The target is a helix-turn-helix transcriptional regulator from Alphaproteobacteria, a protein class best known for binding DNA; the sequence used may be only one domain of it. The binder is an antibody Fv, made of the paired variable domains VH and VL. Every pose, contact and ranking described here came from a structure prediction model and is a reasonable guess at best, since nothing was measured in the laboratory. Residues were numbered sequentially along each chain, not by an antibody numbering scheme.

Target sequence: MSELERSQQPESGPARNEGDVTLSPRQTECLFWVQEGKSSRDIGVILGVSHRIVERHVFRACQKLGVKTRLQAVIRARTLGIISDPPRSDRRPRYT

Starting design: VH: EVQLQESGPSLVKPSQTLSLTCSVTGDSINDASESWIRKFPGNKLEYMGYINFDGSTTYHPSLKSRISITRDTSKNQHYLQLSSVTTEDTATYYCANYLLDYWGEGTLVTVSA VL: DIVLTQSPATLSVTPGDSVSLSCRASQSIEYRLHWYQQKSHESPRLLIKYPQMSQSGIPSRFSGSGSGTDFTLSINSVETEDFGMYFCQQNYLTPQTFGGGTKLEIK

Backbone model:
């Protein structure tokens, strides 16, 4: 039942940049919630900040990642390992 | 980086109002929400409430009749008032941001006659 | 209110042991569970939020897992600096609540 393909060992590819992309903790948190399908207003409630601050964080994350849209920012941040999937509950039904 | 510091009296008599100040640096309280938490003897933590960036408040239901959280954005400070205190309100009081990833040092407030 | 039940209440270990601390919620809180460390005479320190999101400066030996009602904080190879109190906290529903804590102490 664990038919995982364990042979994936990504080698480091050619560097596109010599430096690292670094997001602030708030920029990273905003992208995590964008990944989870939350609006800027929803994220504002979650983080305890106005939605305008959320939009600023997402905008600056896009600039740092070199992309134009929040979806592209999520994809890029996942590719770089800055954000990852949320955890899953073991209580979900299993198929046999 | 955000820093928070509590200040106020360490000893309060029963039936009086406990008043504490939280001074915030490294962030504007106009843009973020701020919380008060207390730790009782015996290591029990209680989330008391918060003041939102728009000035609205949310309080723990058990405290709602006695608690007031206010702010002065020009000083970048927020304030806790807890009225009609008893010895059961003896605790270490913390201010923190809403997400609880930045905490003040805490201040022990003892309520005794 | 959502009750968070932490177990064990006390965990006595030798440095180098690997340990797991449990937090169970009285109802589903999805993944809105967060872990704090508090050493004597210090303020709580956030270790991990949304069970798996480690905070900046937290050693990699700390990891979290779980969702729904069952959550675990794992410490791989406990170091002497790790002894203290550990609390879980939920921000899924108001009022926000903390667990009763687990004391990690030297055997």
């Amino acid at each position: 039942m664990s038919e995982l393909e364990r042979s994936q060992q990504p080698e480091s590819g050619p560097a596109r940049n010599e430096g690292d992309v670094t997001l602030s903790p708030r920029q990273t948190e905003c992208l995590f919630w964008v990944q989870e399908g939350k609006s800027s207003r929803d994220i504002g409630v979650i983080l305890g900040v106005s939605h305008r601050i959320v939009e600023r964080h997402v905008f600056r994350a896009c600039q740092k990642l070199g992309v134009k849209t929040r979806l592209q920012a999520v994809i890029r941040a996942r590719t770089l390992g800055i954000i990852s999937d949320p955890p899953r509950s073991d209580r979900r039904p299993r198929y046999t | 980086e955000v820093q928070l510091q509590e200040s106020g009296p360490s000893l309060v008599k029963p039936s009086q109002t406990l008043s504490l100040t939280c001074s915030v640096t490294g962030d504007s309280i106009n843009d973020a929400s701020e919380s008060w938490i207390r730790k009782f003897p015996g290591n029990k933590l209680e989330y008391m409430g918060y003041i939102n960036f728009d000035g609205s408040t949310t309080y723990h239901p058990s405290l709602k009749s006695r608690i007031s959280i206010t702010r002065d954005t020009s000083k970048n400070q927020h304030y806790l008032q807890l009225s009609s205190v008893t010895t059961e309100d003896t605790a270490t009081y913390y201010c923190a941001n809403y997400l609880l990833d930045y905490w003040g040092e805490g201040t022990l407030v003892t309520v005794s006659a | 209110d959502i009750v968070l039940t932490q177990s064990p209440a006390t965990l006595s270990v030798t440095p180098g042991d690997s340990v797991s601390l449990s937090c169970r919620a009285s109802q589903s809180i999805e993944y809105r569970l967060h872990w704090y460390q508090q050493k004597s005479h210090e303020s709580p320190r956030l270790l991990i939020k949304y069970p798996q999101m480690s905070q900046s400066g937290i050693p990699s030996r700390f990891s979290g897992s779980g969702s729904g009602t069952d959550f675990t904080l794992s410490i791989n190879s406990v170091e002497t600096e790790d002894f203290g109190m550990y609390f879980c906290q939920q921000n899924y529903l108001t009022p926000q609540t903390f667990g009763g804590g687990t004391k990690l102490e030297i055997k």

In its predicted pose, the starting design sat across helical residues of the target, from Pro25 to Glu36 and from Val45 to Leu47, together with Ile53 and two loop stretches, Gly48 to Ser50 and Asp85 to Arg88. VH covered the Leu47 to Ile53 side. In CDR-H1, Asp31 lay against Ile53, while Ser33 hydrogen-bonded to the backbone of Gly48 through both its own backbone and its side chain. Phe53 of CDR-H2 packed over Gly48, Val49 and Ser50. In CDR-H3, Tyr98 rested on Leu47 and Gly48, Leu99 touched Leu47, and Asp101 formed a salt bridge with target Arg26, although target Glu29, of like charge, was close by.

VL covered the aromatic and proline-rich side. Tyr31 of CDR-L1 packed among Phe32, Trp33, Pro86 and Pro87 and hydrogen-bonded to Glu36. In CDR-L2, Tyr50 lay on Trp33, Pro51 and Gln52 on Pro87, and Met53 on Phe32. Two framework residues also took part: Lys49 paired with Glu29, and the side chain of Ser67 hydrogen-bonded to the backbone of Arg88. Substitutions were then tried one after another, each on the best design so far.

Trial 1 combined Tyr98Ile + Leu99Phe, neighbours in CDR-H3 of VH. The pair ranked far worse than the starting design, which was kept. Tyr98 had packed on Leu47 and Gly48, and Leu99 on Leu47; with both replaced, the model could not settle on a reliable placement for either new side chain. Because the two changed together, the result could not be assigned to one of them.

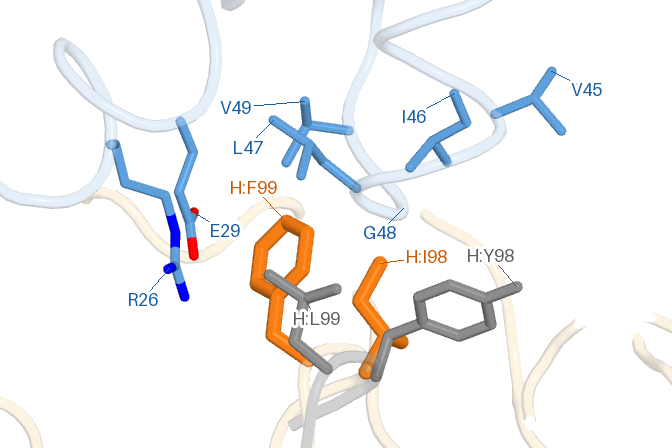
VH Tyr98Ile + Leu99Phe laid onto the earlier design's pose, with the old side chains in gray, the new ones in orange and target residues including Arg26, Leu47 and Gly48 in blue. The close-ups each come from a single predicted structure, whose polar contacts are dashed; the discussion ignores those that don't recur across predictions.

Trial 2 made the substitution Asp31Glu in CDR-H1 of VH. It ranked about the same, so the starting design stayed in place. Glutamate keeps the negative charge on a slightly longer side chain, and it still packed on Ile53 after a shift in the pose. With the same contact before and after, an even result is unsurprising.

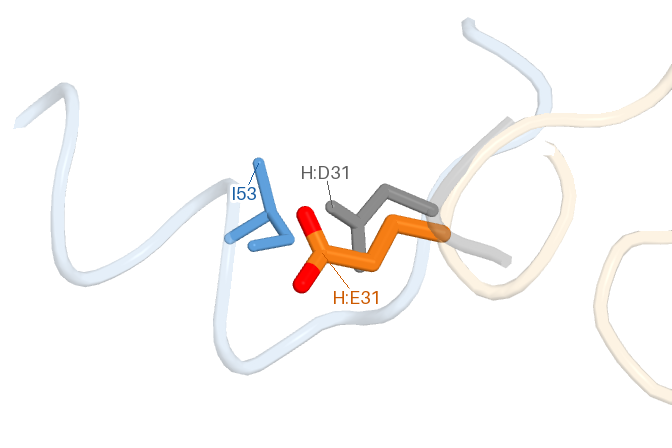
VH Asp31Glu beside target Ile53.

Trial 3 paired Asp31Val in CDR-H1 with Leu99Trp in CDR-H3, both in VH. This ranked far worse and was not carried forward. Asp31 had touched Ile53 and Leu99 had touched Leu47, but neither replacement was placed with confidence. One substitution removed a charge and the other added a large aromatic ring, and the trial cannot say which did the harm.

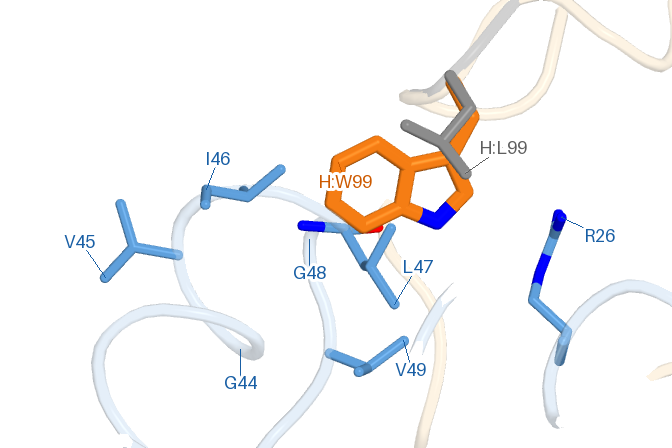
VH Leu99Trp laid onto the earlier design's pose, near target residues including Arg26, Leu47 and Gly48.

In trial 4 the substitution was Tyr50Met, in CDR-L2 of VL. The variant and the best design so far ranked about level, and the starting design was retained. Tyr50 had packed on Trp33 alone; methionine covered both Trp33 and Phe32. The pose moved, however, and Ser67 lost its hydrogen bond to the backbone of Arg88, a loss that may have offset the added packing.

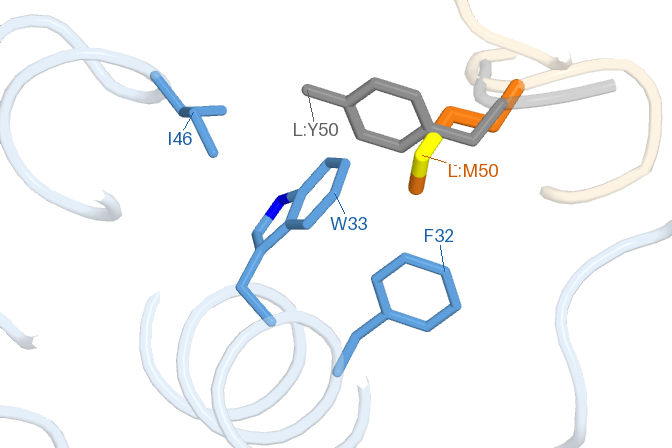
VL Tyr50Met near target Phe32, Trp33 and Ile46.

Trial 5 placed a different aliphatic residue at the same position, Tyr50Leu in VL. Again there was no clear change in rank, and the starting design remained the reference. Leucine kept the packing on Trp33, while the Ser67 hydrogen bond was lost once more. At this stage Tyr50 was contributing only a hydrophobic contact, which a greasy side chain could probably replace.

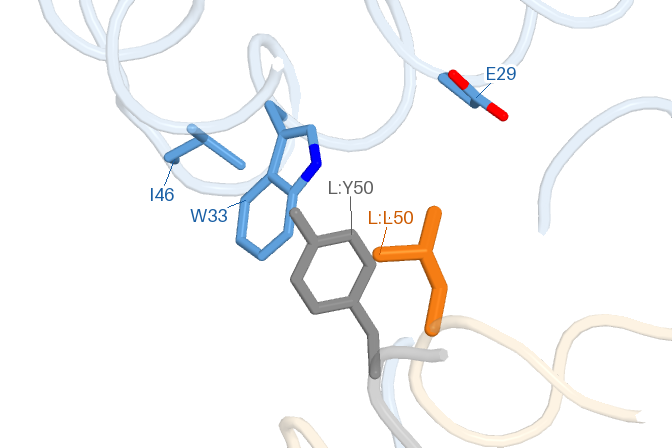
VL Tyr50Leu near target Glu29, Trp33 and Ile46.

Trial 6 returned to CDR-H3 with Tyr98Val alone in VH. It ranked far worse, and the starting design was kept. The tyrosine's packing on Leu47 and Gly48 gave way to a valine whose position the model could not predict reliably. Valine is hydrophobic but much smaller and lacks an aromatic ring, so it probably could not cover the same surface.

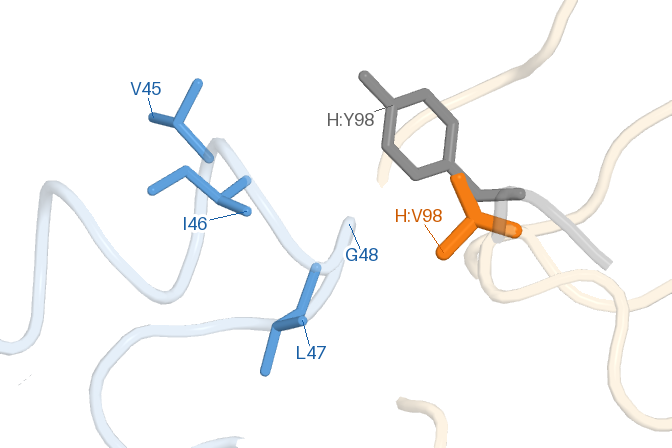
VH Tyr98Val near target Val45, Ile46, Leu47 and Gly48.

Trial 7 joined two VL substitutions, Tyr31Phe in CDR-L1 and Tyr50Val in CDR-L2. The combination ranked about the same, leaving the starting design in place. Phe31 preserved all the packing of Tyr31, on Phe32, Trp33, Pro86 and Pro87, but gave up the hydrogen bond to Glu36. Val50 made no lasting contact with the target, and the Ser67 hydrogen bond disappeared. Any opposing effects of the two substitutions could not be separated here.

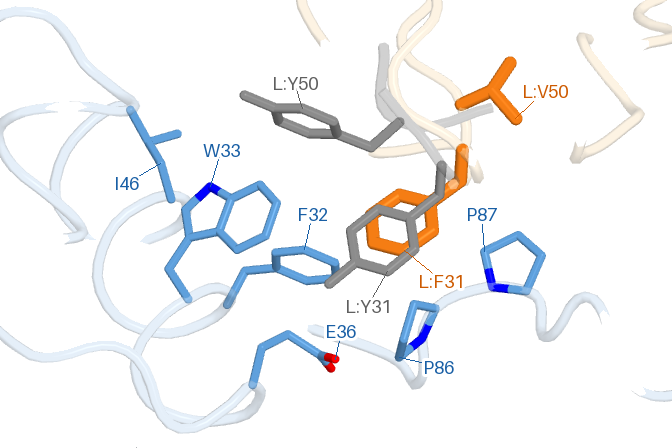
VL Tyr31Phe + Tyr50Val near target residues including Phe32, Trp33, Glu36, Pro86 and Pro87.

Trial 8 tested Tyr98Pro in CDR-H3 of VH. The variant ranked far worse, and the starting design carried on unchanged. As with valine, the contacts with Leu47 and Gly48 were replaced by a side chain without a dependable pose. Proline also lacks the broad aromatic face of tyrosine, the feature missing from every replacement tried at this position.

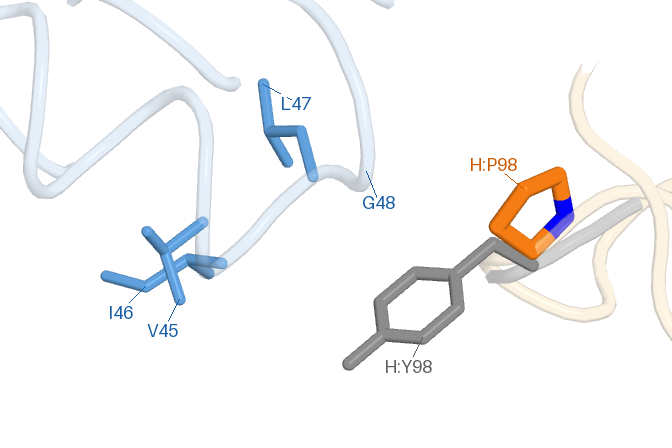
VH Tyr98Pro laid onto the earlier design's pose, near target Val45, Ile46, Leu47 and Gly48.

Trial 9 combined Ser28Asp + Asp31Glu, both in CDR-H1 of VH. The pair ranked better than the starting design and became the best design so far. Residue 28 had no steady contact with the target before or after. Glu31 kept its packing on Ile53 and now hydrogen-bonded to Ser50, both backbone to backbone and in a further bond, and formed a salt bridge with target Arg52. The shifted pose cost some VL contacts: Tyr31 with Pro86, Pro51 with Pro87, and Ser67 with the Arg88 backbone. Glutamate alone had made no difference in trial 2, so the gain belongs to the pair; what Asp28 added is not visible in the contacts.

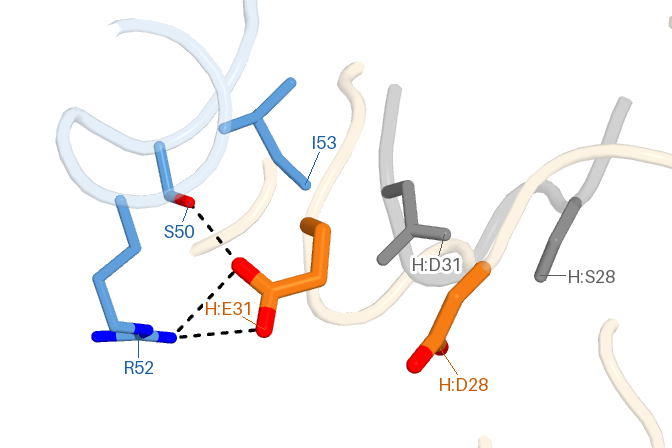
VH Ser28Asp + Asp31Glu near target Ser50, Arg52 and Ile53.

Trial 10 made the substitution Asp101Gln in CDR-H3 of VH. It ranked worse, and the trial 9 design was kept. Asp101 had held a salt bridge with Arg26. Glutamine is similarly polar but carries no charge, so it could not replace that ionic pairing, and its own placement was uncertain.

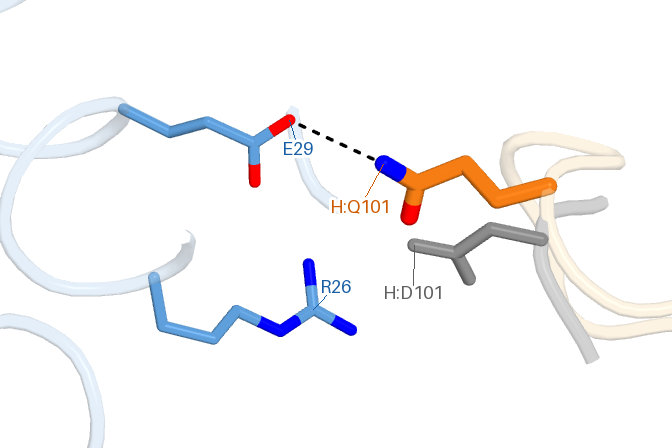
VH Asp101Gln near target Arg26 and Glu29.

In trial 11, Arg32Leu was introduced in CDR-L1 of VL. It ranked about the same, and the trial 9 design stayed ahead as the reference. Arg32 had packed on target Pro93 and Tyr95 and hydrogen-bonded to Tyr95. Leucine turned to Trp33 instead, while Tyr31 regained Pro86 and Ser67 packed on Pro87. New hydrophobic contacts seem to have roughly balanced the lost ones.

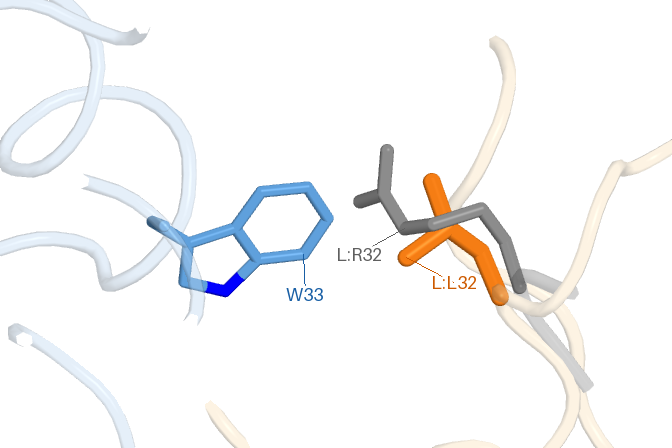
VL Arg32Leu near target Trp33, with the old binder laid onto the new pose.

Trial 12 tested Tyr31Phe by itself in CDR-L1 of VL. This variant ranked better and replaced the trial 9 design as the best design so far. In that design Tyr31 had packed only on Trp33 and Pro87; Phe31 packed on Phe32, Trp33, Pro86 and Pro87. Nearby, Tyr50 gained packing on Phe32 and a hydrogen bond to Trp33, and Pro51 recovered its contact with Pro87. Removing a polar hydroxyl plausibly suits a pocket lined with aromatic rings and prolines.

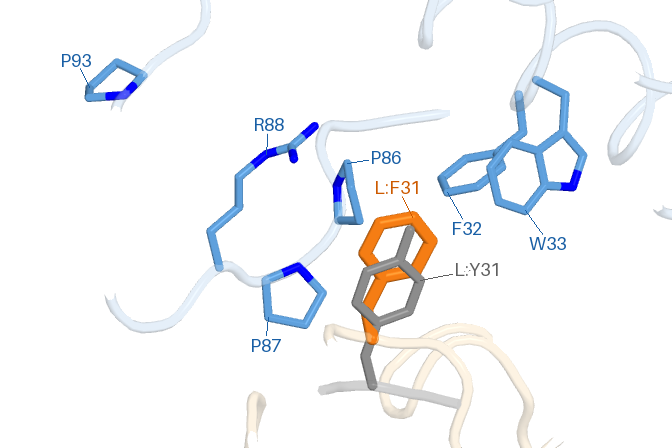
VL Tyr31Phe near target residues including Phe32, Trp33, Pro86 and Pro87.

Trial 13 substituted Tyr92Glu in CDR-L3 of VL. The ranking hardly moved, and the trial 12 design was retained. Neither tyrosine nor glutamate made a steady contact with the target, which fits the even result. The one listed gain was elsewhere, where VH Leu99 came to pack on Arg26.

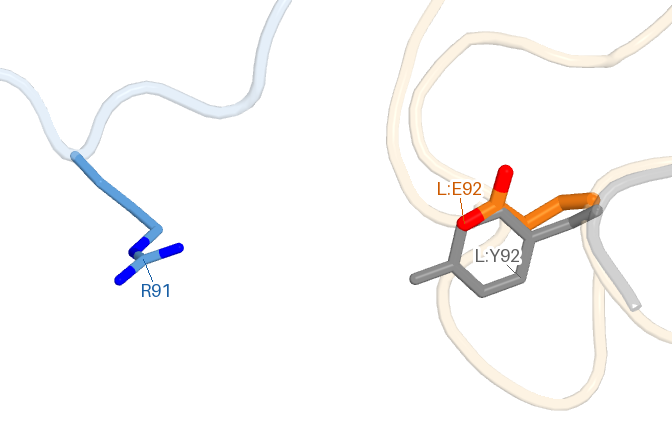
VL Tyr92Glu near target Arg91.

Trial 14 brought Arg32Ser to CDR-L1 of VL. It ranked far worse, so the trial 12 design was kept. In that design Arg32 packed on Trp33, whereas serine touched nothing steadily. Tyr50 also lost its hydrogen bonds to Glu29 and Trp33 and its packing on Glu29; a new contact between VH Leu99 and Arg26 did not make up for this. Serine is probably too small to cover Trp33, as arginine did here and leucine did in trial 11.

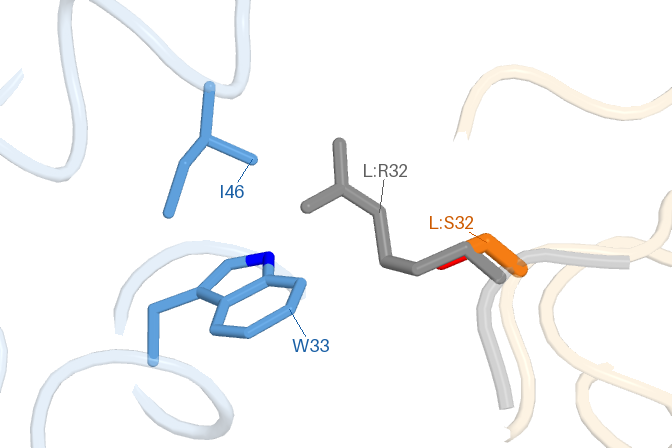
VL Arg32Ser near target Trp33 and Ile46.

Trial 15 made the substitution Leu99Ser in CDR-H3 of VH. It ranked better and became the best design so far. Leucine's packing on Leu47 was exchanged for a hydrogen bond from serine to Arg26. A small polar side chain appears to suit this spot beside a charged arginine better than a greasy one.

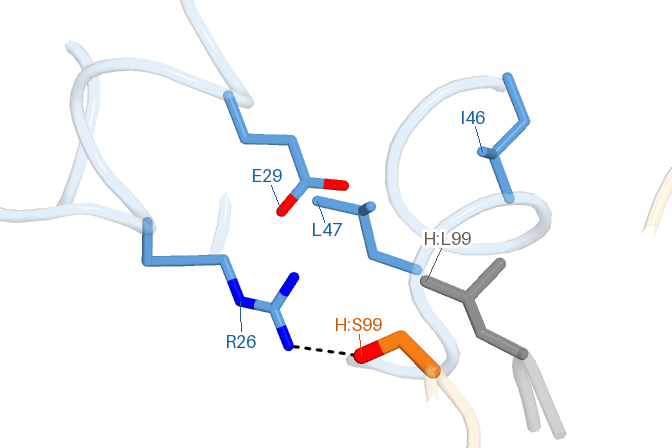
VH Leu99Ser near target Arg26, Glu29, Ile46 and Leu47.

Trial 16 went back to CDR-L2 of VL with Tyr50Phe. The variant ranked far worse, and the trial 15 design was kept. By now Tyr50 both packed on Glu29, Phe32 and Trp33 and hydrogen-bonded to Glu29 and Trp33. Phenylalanine kept the packing but, without a hydroxyl, not the hydrogen bonds. The pose also shifted, separating Phe31 from Pro86 and both Pro51 and Gln52 from Pro87.

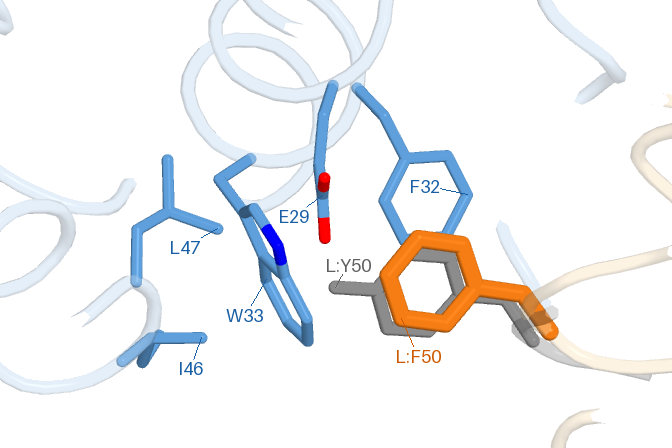
VL Tyr50Phe near target residues including Glu29, Phe32 and Trp33.

Trial 17 tried Ala32Ile in CDR-H1 of VH. It ranked about the same, and the trial 15 design remained the reference. Alanine had made only light contact with Gly48 and Val49. The larger isoleucine packed on Val49, and VL Ser67 gained a contact with Arg88, yet the ranking did not respond; the contacts do not show why.

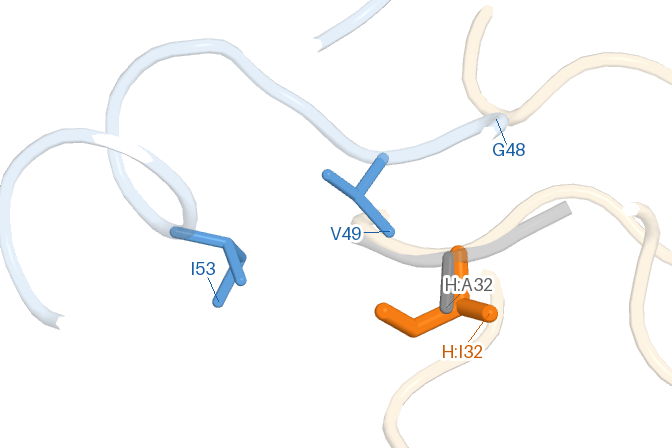
VH Ala32Ile near target Gly48, Val49 and Ile53.

Trial 18 placed Tyr50Val in CDR-L2 of VL. It ranked far worse, and the trial 15 design was kept. Valine lost every steady contact that Tyr50 had made with Glu29, Phe32 and Trp33, and Pro51 and Gln52 came away from Pro87. The short aliphatic side chain could supply neither the reach nor the hydrogen bonds.

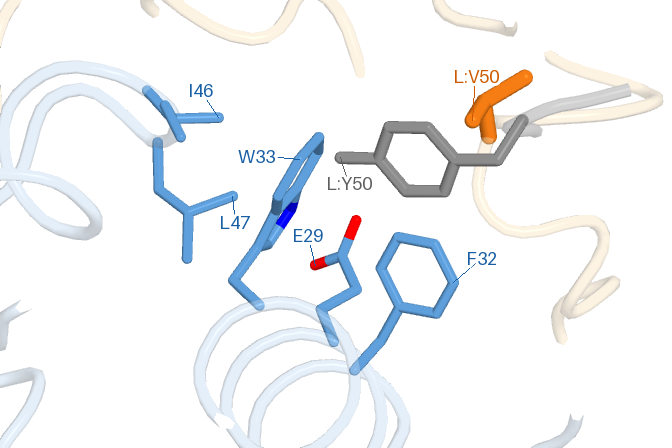
VL Tyr50Val near target residues including Glu29, Phe32 and Trp33.

The overall best was therefore the trial 15 design, which carried Ser28Asp, Asp31Glu and Leu99Ser in VH and Tyr31Phe in VL. It ranked far better than the starting design, and its interface was predicted with confidence.

Final design: VH: EVQLQESGPSLVKPSQTLSLTCSVTGDDINEASESWIRKFPGNKLEYMGYINFDGSTTYHPSLKSRISITRDTSKNQHYLQLSSVTTEDTATYYCANYSLDYWGEGTLVTVSA VL: DIVLTQSPATLSVTPGDSVSLSCRASQSIEFRLHWYQQKSHESPRLLIKYPQMSQSGIPSRFSGSGSGTDFTLSINSVETEDFGMYFCQQNYLTPQTFGGGTKLEIK

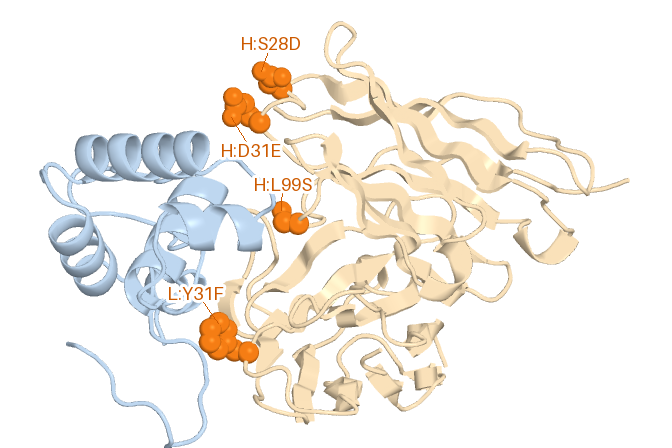
The whole final complex, with the target in pale blue, the binder in pale orange and the side chains that differ from the start shown as orange spheres.

Taken together, the predictions favor a binder that matches three different surfaces on this target. Around Leu47 and Gly48, they favor an aromatic residue at VH 98: valine and proline each ranked far worse alone, as did isoleucine alongside a second change. Ser33 and Phe53 of VH held the neighbouring loop throughout but were never varied, so their importance is only suggested by their contacts. At VH 31, an acidic side chain that can reach Ser50 looks useful, though its benefit appeared only together with Asp28.

Around Arg26, the predictions favor a negative charge at VH 101 and a small polar residue at VH 99. Large aromatic residues at 99 coincided with much worse rankings, but always beside another substitution, so the warning against them is tentative.

Around Phe32, Trp33 and the prolines at 86 and 87, they favor a purely hydrophobic aromatic ring at VL 31 and a side chain long enough to cover Trp33 at VL 32, where serine fell short. VL 50 depends on context. Methionine and leucine were tolerated while Tyr50 made only a packing contact, but once it also hydrogen-bonded to Glu29 and Trp33, losing its hydroxyl was costly. The predictions therefore advise keeping tyrosine there, and rechecking a position's role whenever the pose around it changes.